A lysine stood out at this site on a DUF4307 domain-containing protein from Aeromicrobium, a positive charge on a strand surface rich in threonine and valine. The binder was a nanobody, numbered here sequentially along the chain, as is the target. All structures and outcomes below were computed, and none was measured in an assay.

Target: MSNLESRYGRHKKPLPKWFWPVIAAIGVSLGVAWAAWSAASNDRPWQAEVYGYEVIDDNHTKVSLRVYRKEPIEVVCTVYAQAIDKVYVGEKEVVIPADAPDPTRVTTTIRTQYRAVTAEIRSCEVR

Starting nanobody: EVQLLESGGGLVQAGDSLRLSCAASGRTDDIDIQGWFRQAPGKEREFVAAIYVYSGRTYYADSVKGRFTISRDNAKNTVYLQMNSLKPEDTAIYYCAASTVYIEDDYDRASYYNYWGQGTQVTVSS

Folding the sequences together gives this model.
Amino acid sequence: MSNLESRYGRHKKPLPKWFWPVIAAIGVSLGVAWAAWSAASNDRPWQAEVYGYEVIDDNHTKVSLRVYRKEPIEVVCTVYAQAIDKVYVGEKEVVIPADAPDPTRVTTTIRTQYRAVTAEIRSCEVR
Amino acid sequence: EVQLLESGGGLVQAGDSLRLSCAASGRTDDIDIQGWFRQAPGKEREFVAAIYVYSGRTYYADSVKGRFTISRDNAKNTVYLQMNSLKPEDTAIYYCAASTVYIEDDYDRASYYNYWGQGTQVTVSS
Repeated sequence: MSNLESRYGRHKKPLPKWFWPVIAAIGVSLGVAWAAWSAASNDRPWQAEVYGYEVIDDNHTKVSLRVYRKEPIEVVCTVYAQAIDKVYVGEKEVVIPADAPDPTRVTTTIRTQYRAVTAEIRSCEVR
Repeated sequence: EVQLLESGGGLVQAGDSLRLSCAASGRTDDIDIQGWFRQAPGKEREFVAAIYVYSGRTYYADSVKGRFTISRDNAKNTVYLQMNSLKPEDTAIYYCAASTVYIEDDYDRASYYNYWGQGTQVTVSS
């Protein structure tokens, strides 16, 4: 007297060979999607760039910057000037008013200890 | 940091001239633009004139064009407003203002100016 039922329950279908690659691909895609969403959500509300500078004399350097904003926010940028020996010879805070047009084109003059050769933006922050 | 002191206001008759002065002190090398605003009783502060420190370029409100002249003495860090052919409508408190930035094509908004004087009264009688 044999019991055939005990052997029959072992014949479950194996998982497809591509099952684990598909799960991994889904997991990686969700991770990439989450990372992309997080990076887009962490975009700064401003962008700023220097579009020109002019050395007026040994103690004055004019810098021109363009500030983009997604909404009417007040932005404070710190600009600096460097001499040929890469020493910082001057810096200035500039305030870009919230009601200024977008993009805002701003020109300011940095007083320097001695002649500069370049000027750049150190940082900007929302105030 | 920057302190502005107005002087030269007073009472004059229509058609007269008056010269306002604004002396800047403190960190005056940071100033890129200076200007004048005025506020009549019951009205909002309005732009009058501005001058860019390093270029010397001047701007005027349409209501004062041809009558008022803004100038600057760089050695004294002093801005002047020569007001000619004064009208009773020019009666106001005149404020000196200064900014550490020059915003292109935008010189006439009070919010763009960082520093302000206490104001000087100009009264023009008819």

In the starting model, CDR1 met that lysine, target Lys92, while CDR2 touched target His60 and CDR3 paired with the strand carrying target Arg105 and Thr107. Each variant was compared with the baseline, the best design up to that point.

## Variant 1: positions 29 and 114

Asp29 in CDR1, salt-bridged to target Arg111, was changed to Phe, and Asn114 in CDR3, which grazed target Val95, to Gln. The pair was predicted to be beneficial and became the baseline. Phe29 lay against Arg111 and Gln114 reached Val95. Added packing may have outweighed the lost salt bridge, though neither change was isolated.

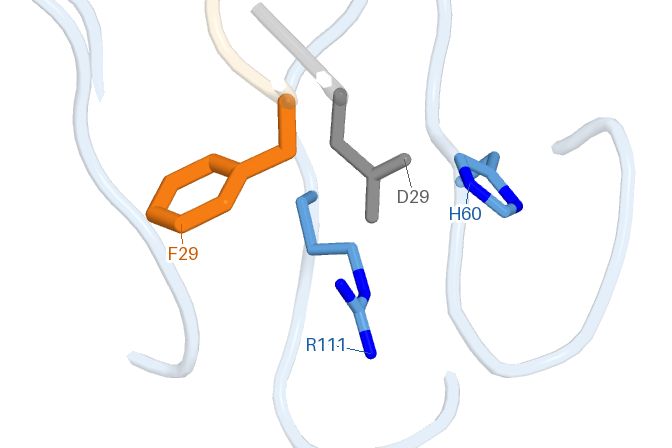
Asp29 to Phe near target His60 and Arg111, with the old side chain gray, the new one orange and target residues blue. Here and below, any dashes link polar atoms that lie close in one sampled model; only those that persist from model to model count as bonds in the text.

## Variant 2: position 102

Tyr102 in CDR3, hydrogen-bonded backbone to backbone with target Thr107, was changed to His. The calculation was indifferent, and Tyr stayed. His102 kept the bond and rested on Thr107, suggesting that the main chain mattered most here.

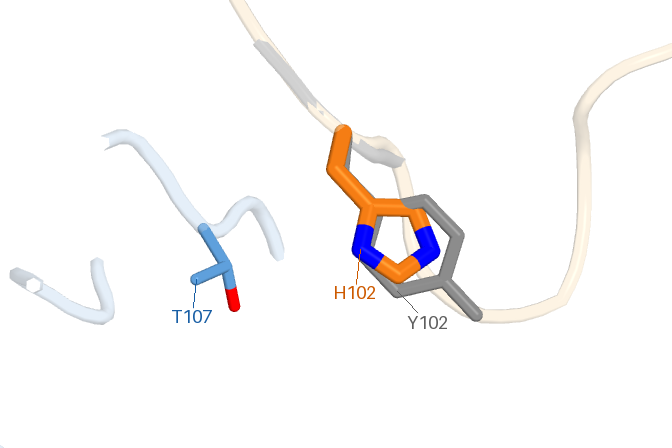
Tyr102 to His beside target Thr107.

## Variant 3: position 101

Val101 in CDR3, which contacted target Val94, was changed to Gln. This gave a better predicted binder and was carried forward. Gln101 spread across target Val94, Val95 and Val106 and hydrogen-bonded to the Val95 backbone, although Gln114 lost that valine. A longer side chain with a polar tip probably suited a nonpolar patch edged by exposed backbone.

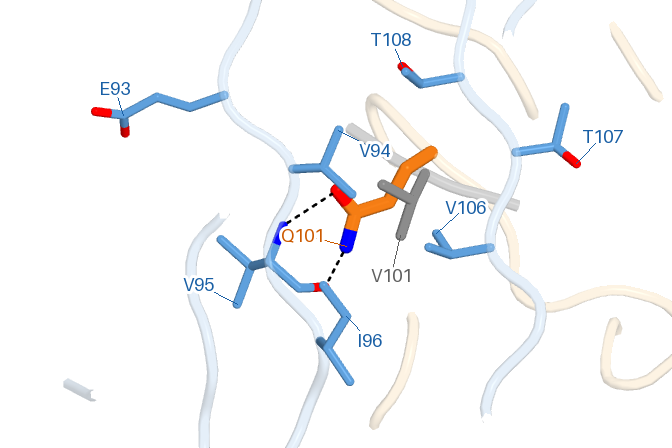
Val101 to Gln among target Val94, Val95 and Val106.

## Variant 4: position 103

Ile103 in CDR3, seated on target Thr104 and Val106, was changed to Lys. The calculation strongly disfavored it, and Ile remained. Lys103 only brushed target Arg105, and neighboring binder residues lost contacts. A positive charge was probably ill suited to a largely nonpolar spot beside an arginine.

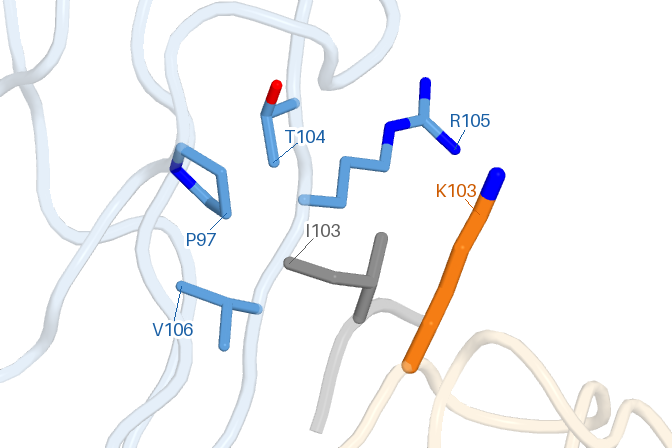
Ile103 to Lys near target Pro97, Thr104, Arg105 and Val106.

## Variant 5: positions 32 and 101

Asp32 in CDR1, salt-bridged to target Lys92 and hydrogen-bonded to Thr108 and Thr109, was changed to Thr. Gln101, on the target's valine patch, went to Tyr. The result was a far poorer predicted binder and was dropped. Tyr101 still covered the valines but lacked the backbone bond, while Thr32 hardly reached the target. Losing the aspartate's polar network was a plausible cause.

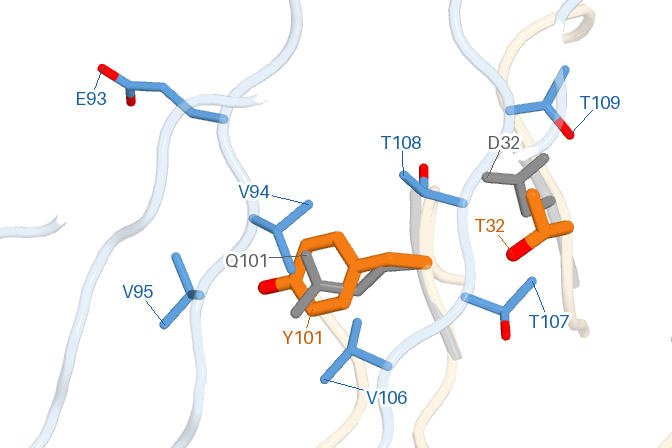
Gln101 to Tyr and Asp32 to Thr by target Val94, Val95, Val106 and Thr107 to Thr109.

## Variant 6: positions 102 and 104

Tyr102, paired with target Thr107, was changed to Asp, and Glu104 in CDR3 to Asn. The glutamate had bonded to target Tyr51 and held Arg105 through both backbone pairing and a salt bridge. The calculation favored the combination, which became the baseline. Both positions kept their strand pairing, and Asn104 added a bond to the Arg105 backbone while giving up the salt bridge and Tyr51. That bond may have helped, but the contacts did not clearly explain the gain.

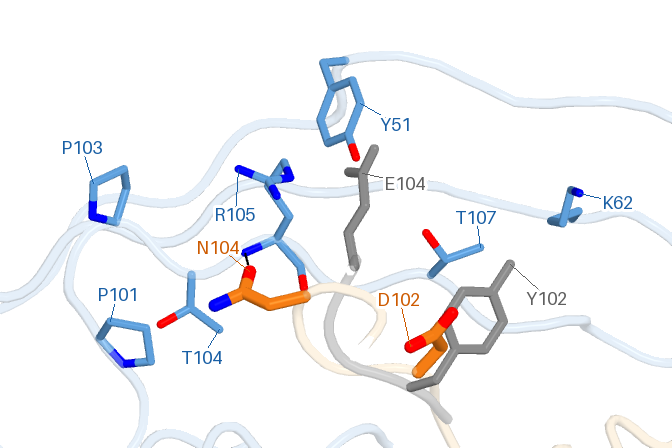
Glu104 to Asn and Tyr102 to Asp near target Tyr51, Arg105 and Thr107.

## Variant 7: positions 54 and 112

Tyr54 in CDR2, lying on target His60 and Thr109, was changed to Asn, and Tyr112 in CDR3, on target Pro97 and Ala100, to Leu. This was predicted to be highly deleterious and was not kept. Asn54 made only a hydrogen bond to Thr109, Leu112 retained only Pro97, and binder Ile103 lost packing. The smaller side chains probably covered too little surface.

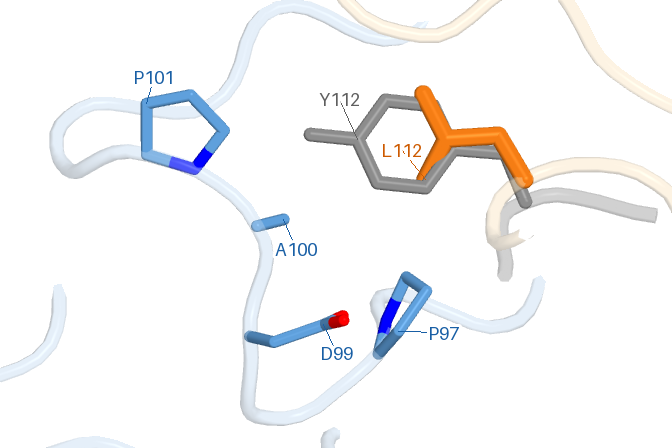
Tyr112 to Leu at the target loop bearing Pro97, Asp99 and Ala100.

## Variant 8: positions 30 and 32

Asp30 in CDR1, whose backbone bonded to target Lys92, was changed to Tyr, and Asp32, the lysine's salt-bridge partner, to Gln. Predicted binding was much poorer, so the baseline stood. Tyr30 lay on target Arg111, and Gln32 still met Thr108 and Thr109. Neither held Lys92, which likely accounted for the decline.

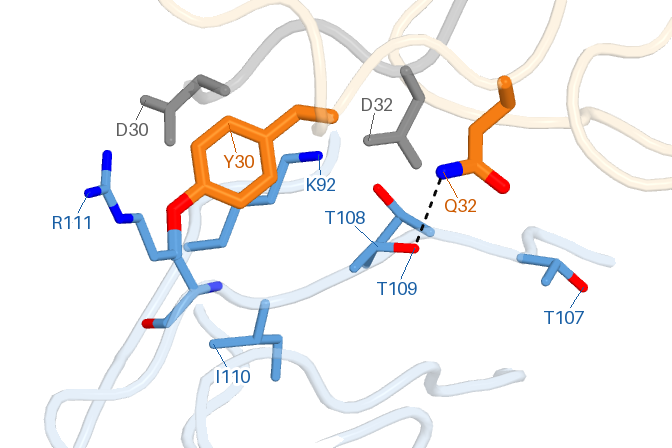
Asp32 to Gln and Asp30 to Tyr near target Lys92, Thr108, Thr109 and Arg111.

## Variant 9: positions 30 and 104

Asp30, against target Lys92, and Asn104, bonded to the target Arg105 backbone, were each changed to Trp. The variant was heavily disfavored by the calculation and set aside. It could not be placed reliably on the target, so a problem with bulk at either position was only a guess.

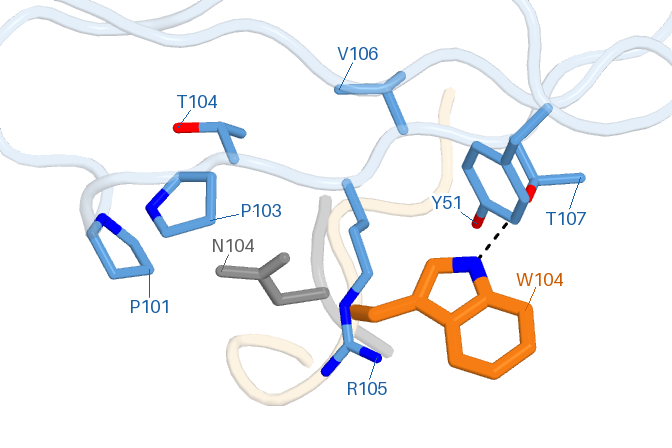
Asn104 to Trp near target Pro101, Thr104 and Arg105.

## Variant 10: positions 104 and 112

Asn104, paired with target Arg105, was changed to Trp, and Tyr112, on target Pro97 and Ala100, to Asn. This too was a far poorer predicted binder and was discarded. Trp104 kept the pairing and touched target Pro101 and Thr104, but Asn112 found no stable partner, and binder Ser111 lost its bond to target Asp99. As in variant 7, removing the ring at 112 may have loosened the hold on this loop.

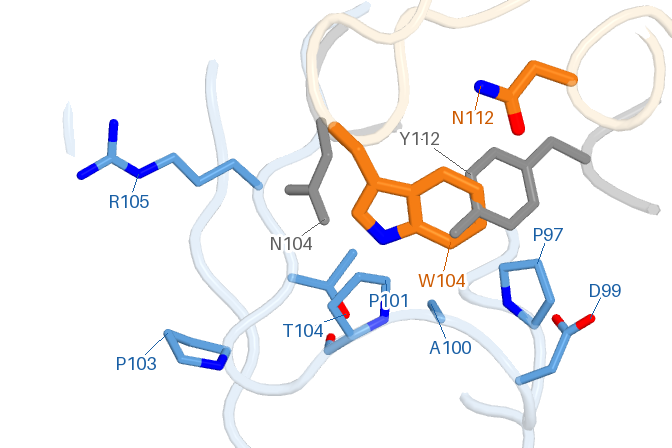
Asn104 to Trp and Tyr112 to Asn around target Pro97, Ala100, Pro101 and Arg105.

## Variant 11: positions 54 and 103

Tyr54, on target His60 and Thr109, was changed to Asn, and Ile103, on target Pro97, Thr104 and Val106, to Phe. The pair was predicted to be deleterious and was left behind. Phe103 kept the isoleucine's partners, but Asn54 merely grazed target Lys62, and binder Asp30 and Asp32 let go of Lys92. Either change could have shifted the nanobody away from the lysine.

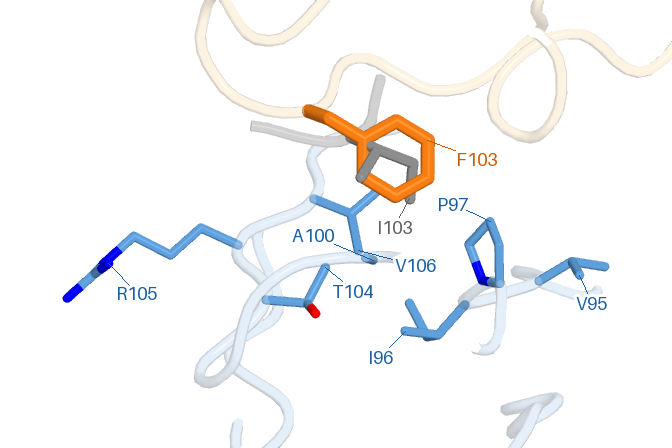
Ile103 to Phe among target Pro97, Thr104 and Val106.

## Variant 12: positions 100 and 101

Thr100 in CDR3, whose backbone bonded to target Lys92 and Thr108, was changed to Asp, and Gln101, on the valine patch, to Tyr. The outcome was predicted to be neutral, leaving the baseline in place. Asp100 kept the backbone bonds, and Tyr101 covered the valines and bonded to the Val95 backbone, though binder Ile103 lost some packing. Tyrosine's fit here pointed to Thr32 as the likelier liability in variant 5.

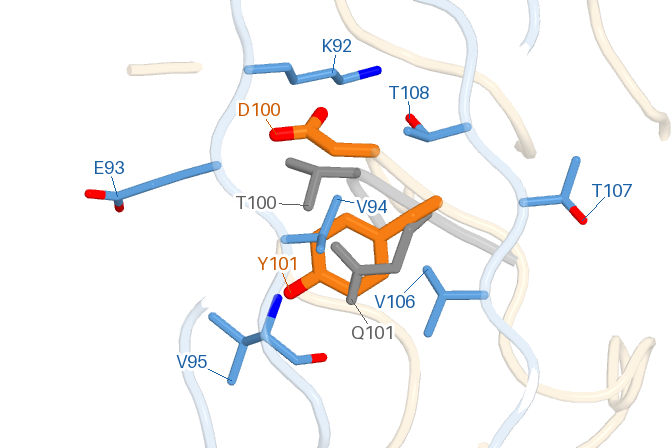
Gln101 to Tyr and Thr100 to Asp near target Lys92, Val94, Val95 and Thr108.

## Variant 13: positions 32 and 103

Asp32, linked to target Lys92, Thr108 and Thr109, was changed to Pro, and Ile103, on target Pro97, Thr104 and Val106, to Val. The calculation strongly disfavored the pair, which was dropped. No dependable binding geometry emerged. Proline lacks the charge and valine has less reach, so either could have contributed.

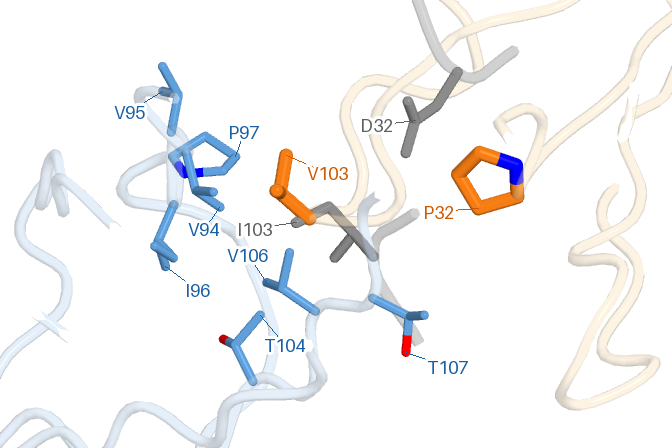
Ile103 to Val and Asp32 to Pro, with target Pro97, Thr104, Val106 and Thr107.

## Variant 14: positions 29 and 32

Phe29, against target Arg111, was changed to Tyr, and Asp32, charge-paired with target Lys92, to Ser. The result was predicted to be severely deleterious and was not adopted. Its placement was again uncertain. Since Tyr closely resembles Phe, the missing carboxylate was the stronger suspect.

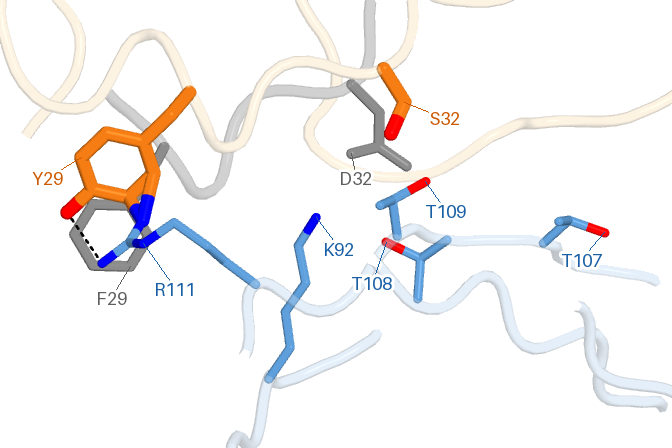
Asp32 to Ser and Phe29 to Tyr near target Lys92, Thr109 and Arg111.

## Variant 15: positions 29 and 54

Phe29, on target Arg111, was changed to Gly, and Tyr54, on target His60 and Thr109, to Trp. Predicted binding was about unchanged, and the baseline was retained. Gly29 scarcely touched Arg111, which instead formed a salt bridge with binder Asp30. Trp54 kept the tyrosine's partners, reached target Ile56 and hydrogen-bonded to Thr109. Gains and losses may have cancelled.

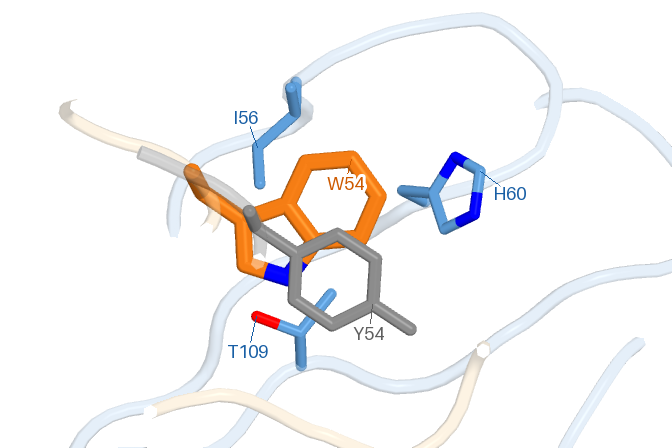
Tyr54 to Trp against target Ile56, His60 and Thr109.

## The final design and the target's preferences

Variant 6 was the best overall, a far better predicted binder than the start, with a confidently modelled interface. It carried Asp29 to Phe, Val101 to Gln, Tyr102 to Asp, Glu104 to Asn and Asn114 to Gln.

Final nanobody: EVQLLESGGGLVQAGDSLRLSCAASGRTFDIDIQGWFRQAPGKEREFVAAIYVYSGRTYYADSVKGRFTISRDNAKNTVYLQMNSLKPEDTAIYYCAASTQDINDDYDRASYYQYWGQGTQVTVSS

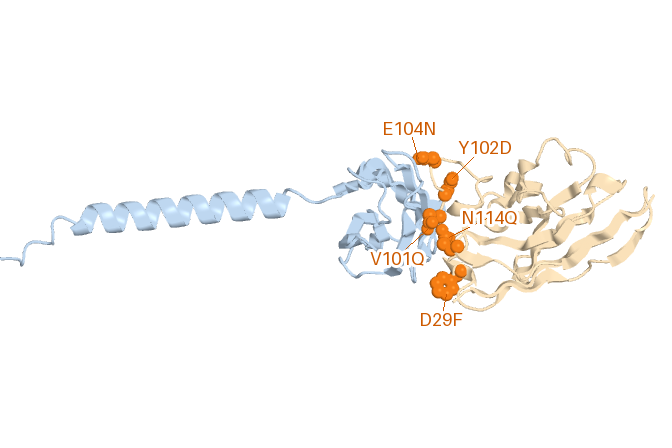
The final complex, with the target pale blue, the binder pale orange and side chains that differ from the start as orange spheres.

The predictions favored holding target Lys92 with binder Asp32, supported by the backbones of positions 30 and 100. Every variant replacing Asp32 was strongly disfavored, although each carried a second change.

In CDR3, they favored a long side chain at 101 able to cover the target's valines and bond to the Val95 backbone, with Gln the only gain shown in isolation. Position 103 suited nonpolar Ile, and Lys there was strongly disfavored. Positions 102 and 104 paired with target Thr107 and Arg105 through the backbone and accepted small polar side chains, whereas both variants with Trp104 fared badly.

At the edges, paired changes suggested keeping an aromatic ring at 54 for target His60 and Thr109, and Tyr112 for target Pro97 and Ala100. The calculation gave little reason to preserve the starting salt bridges to target Arg105 and Arg111, and consistently disfavored variants that lost the one to Lys92.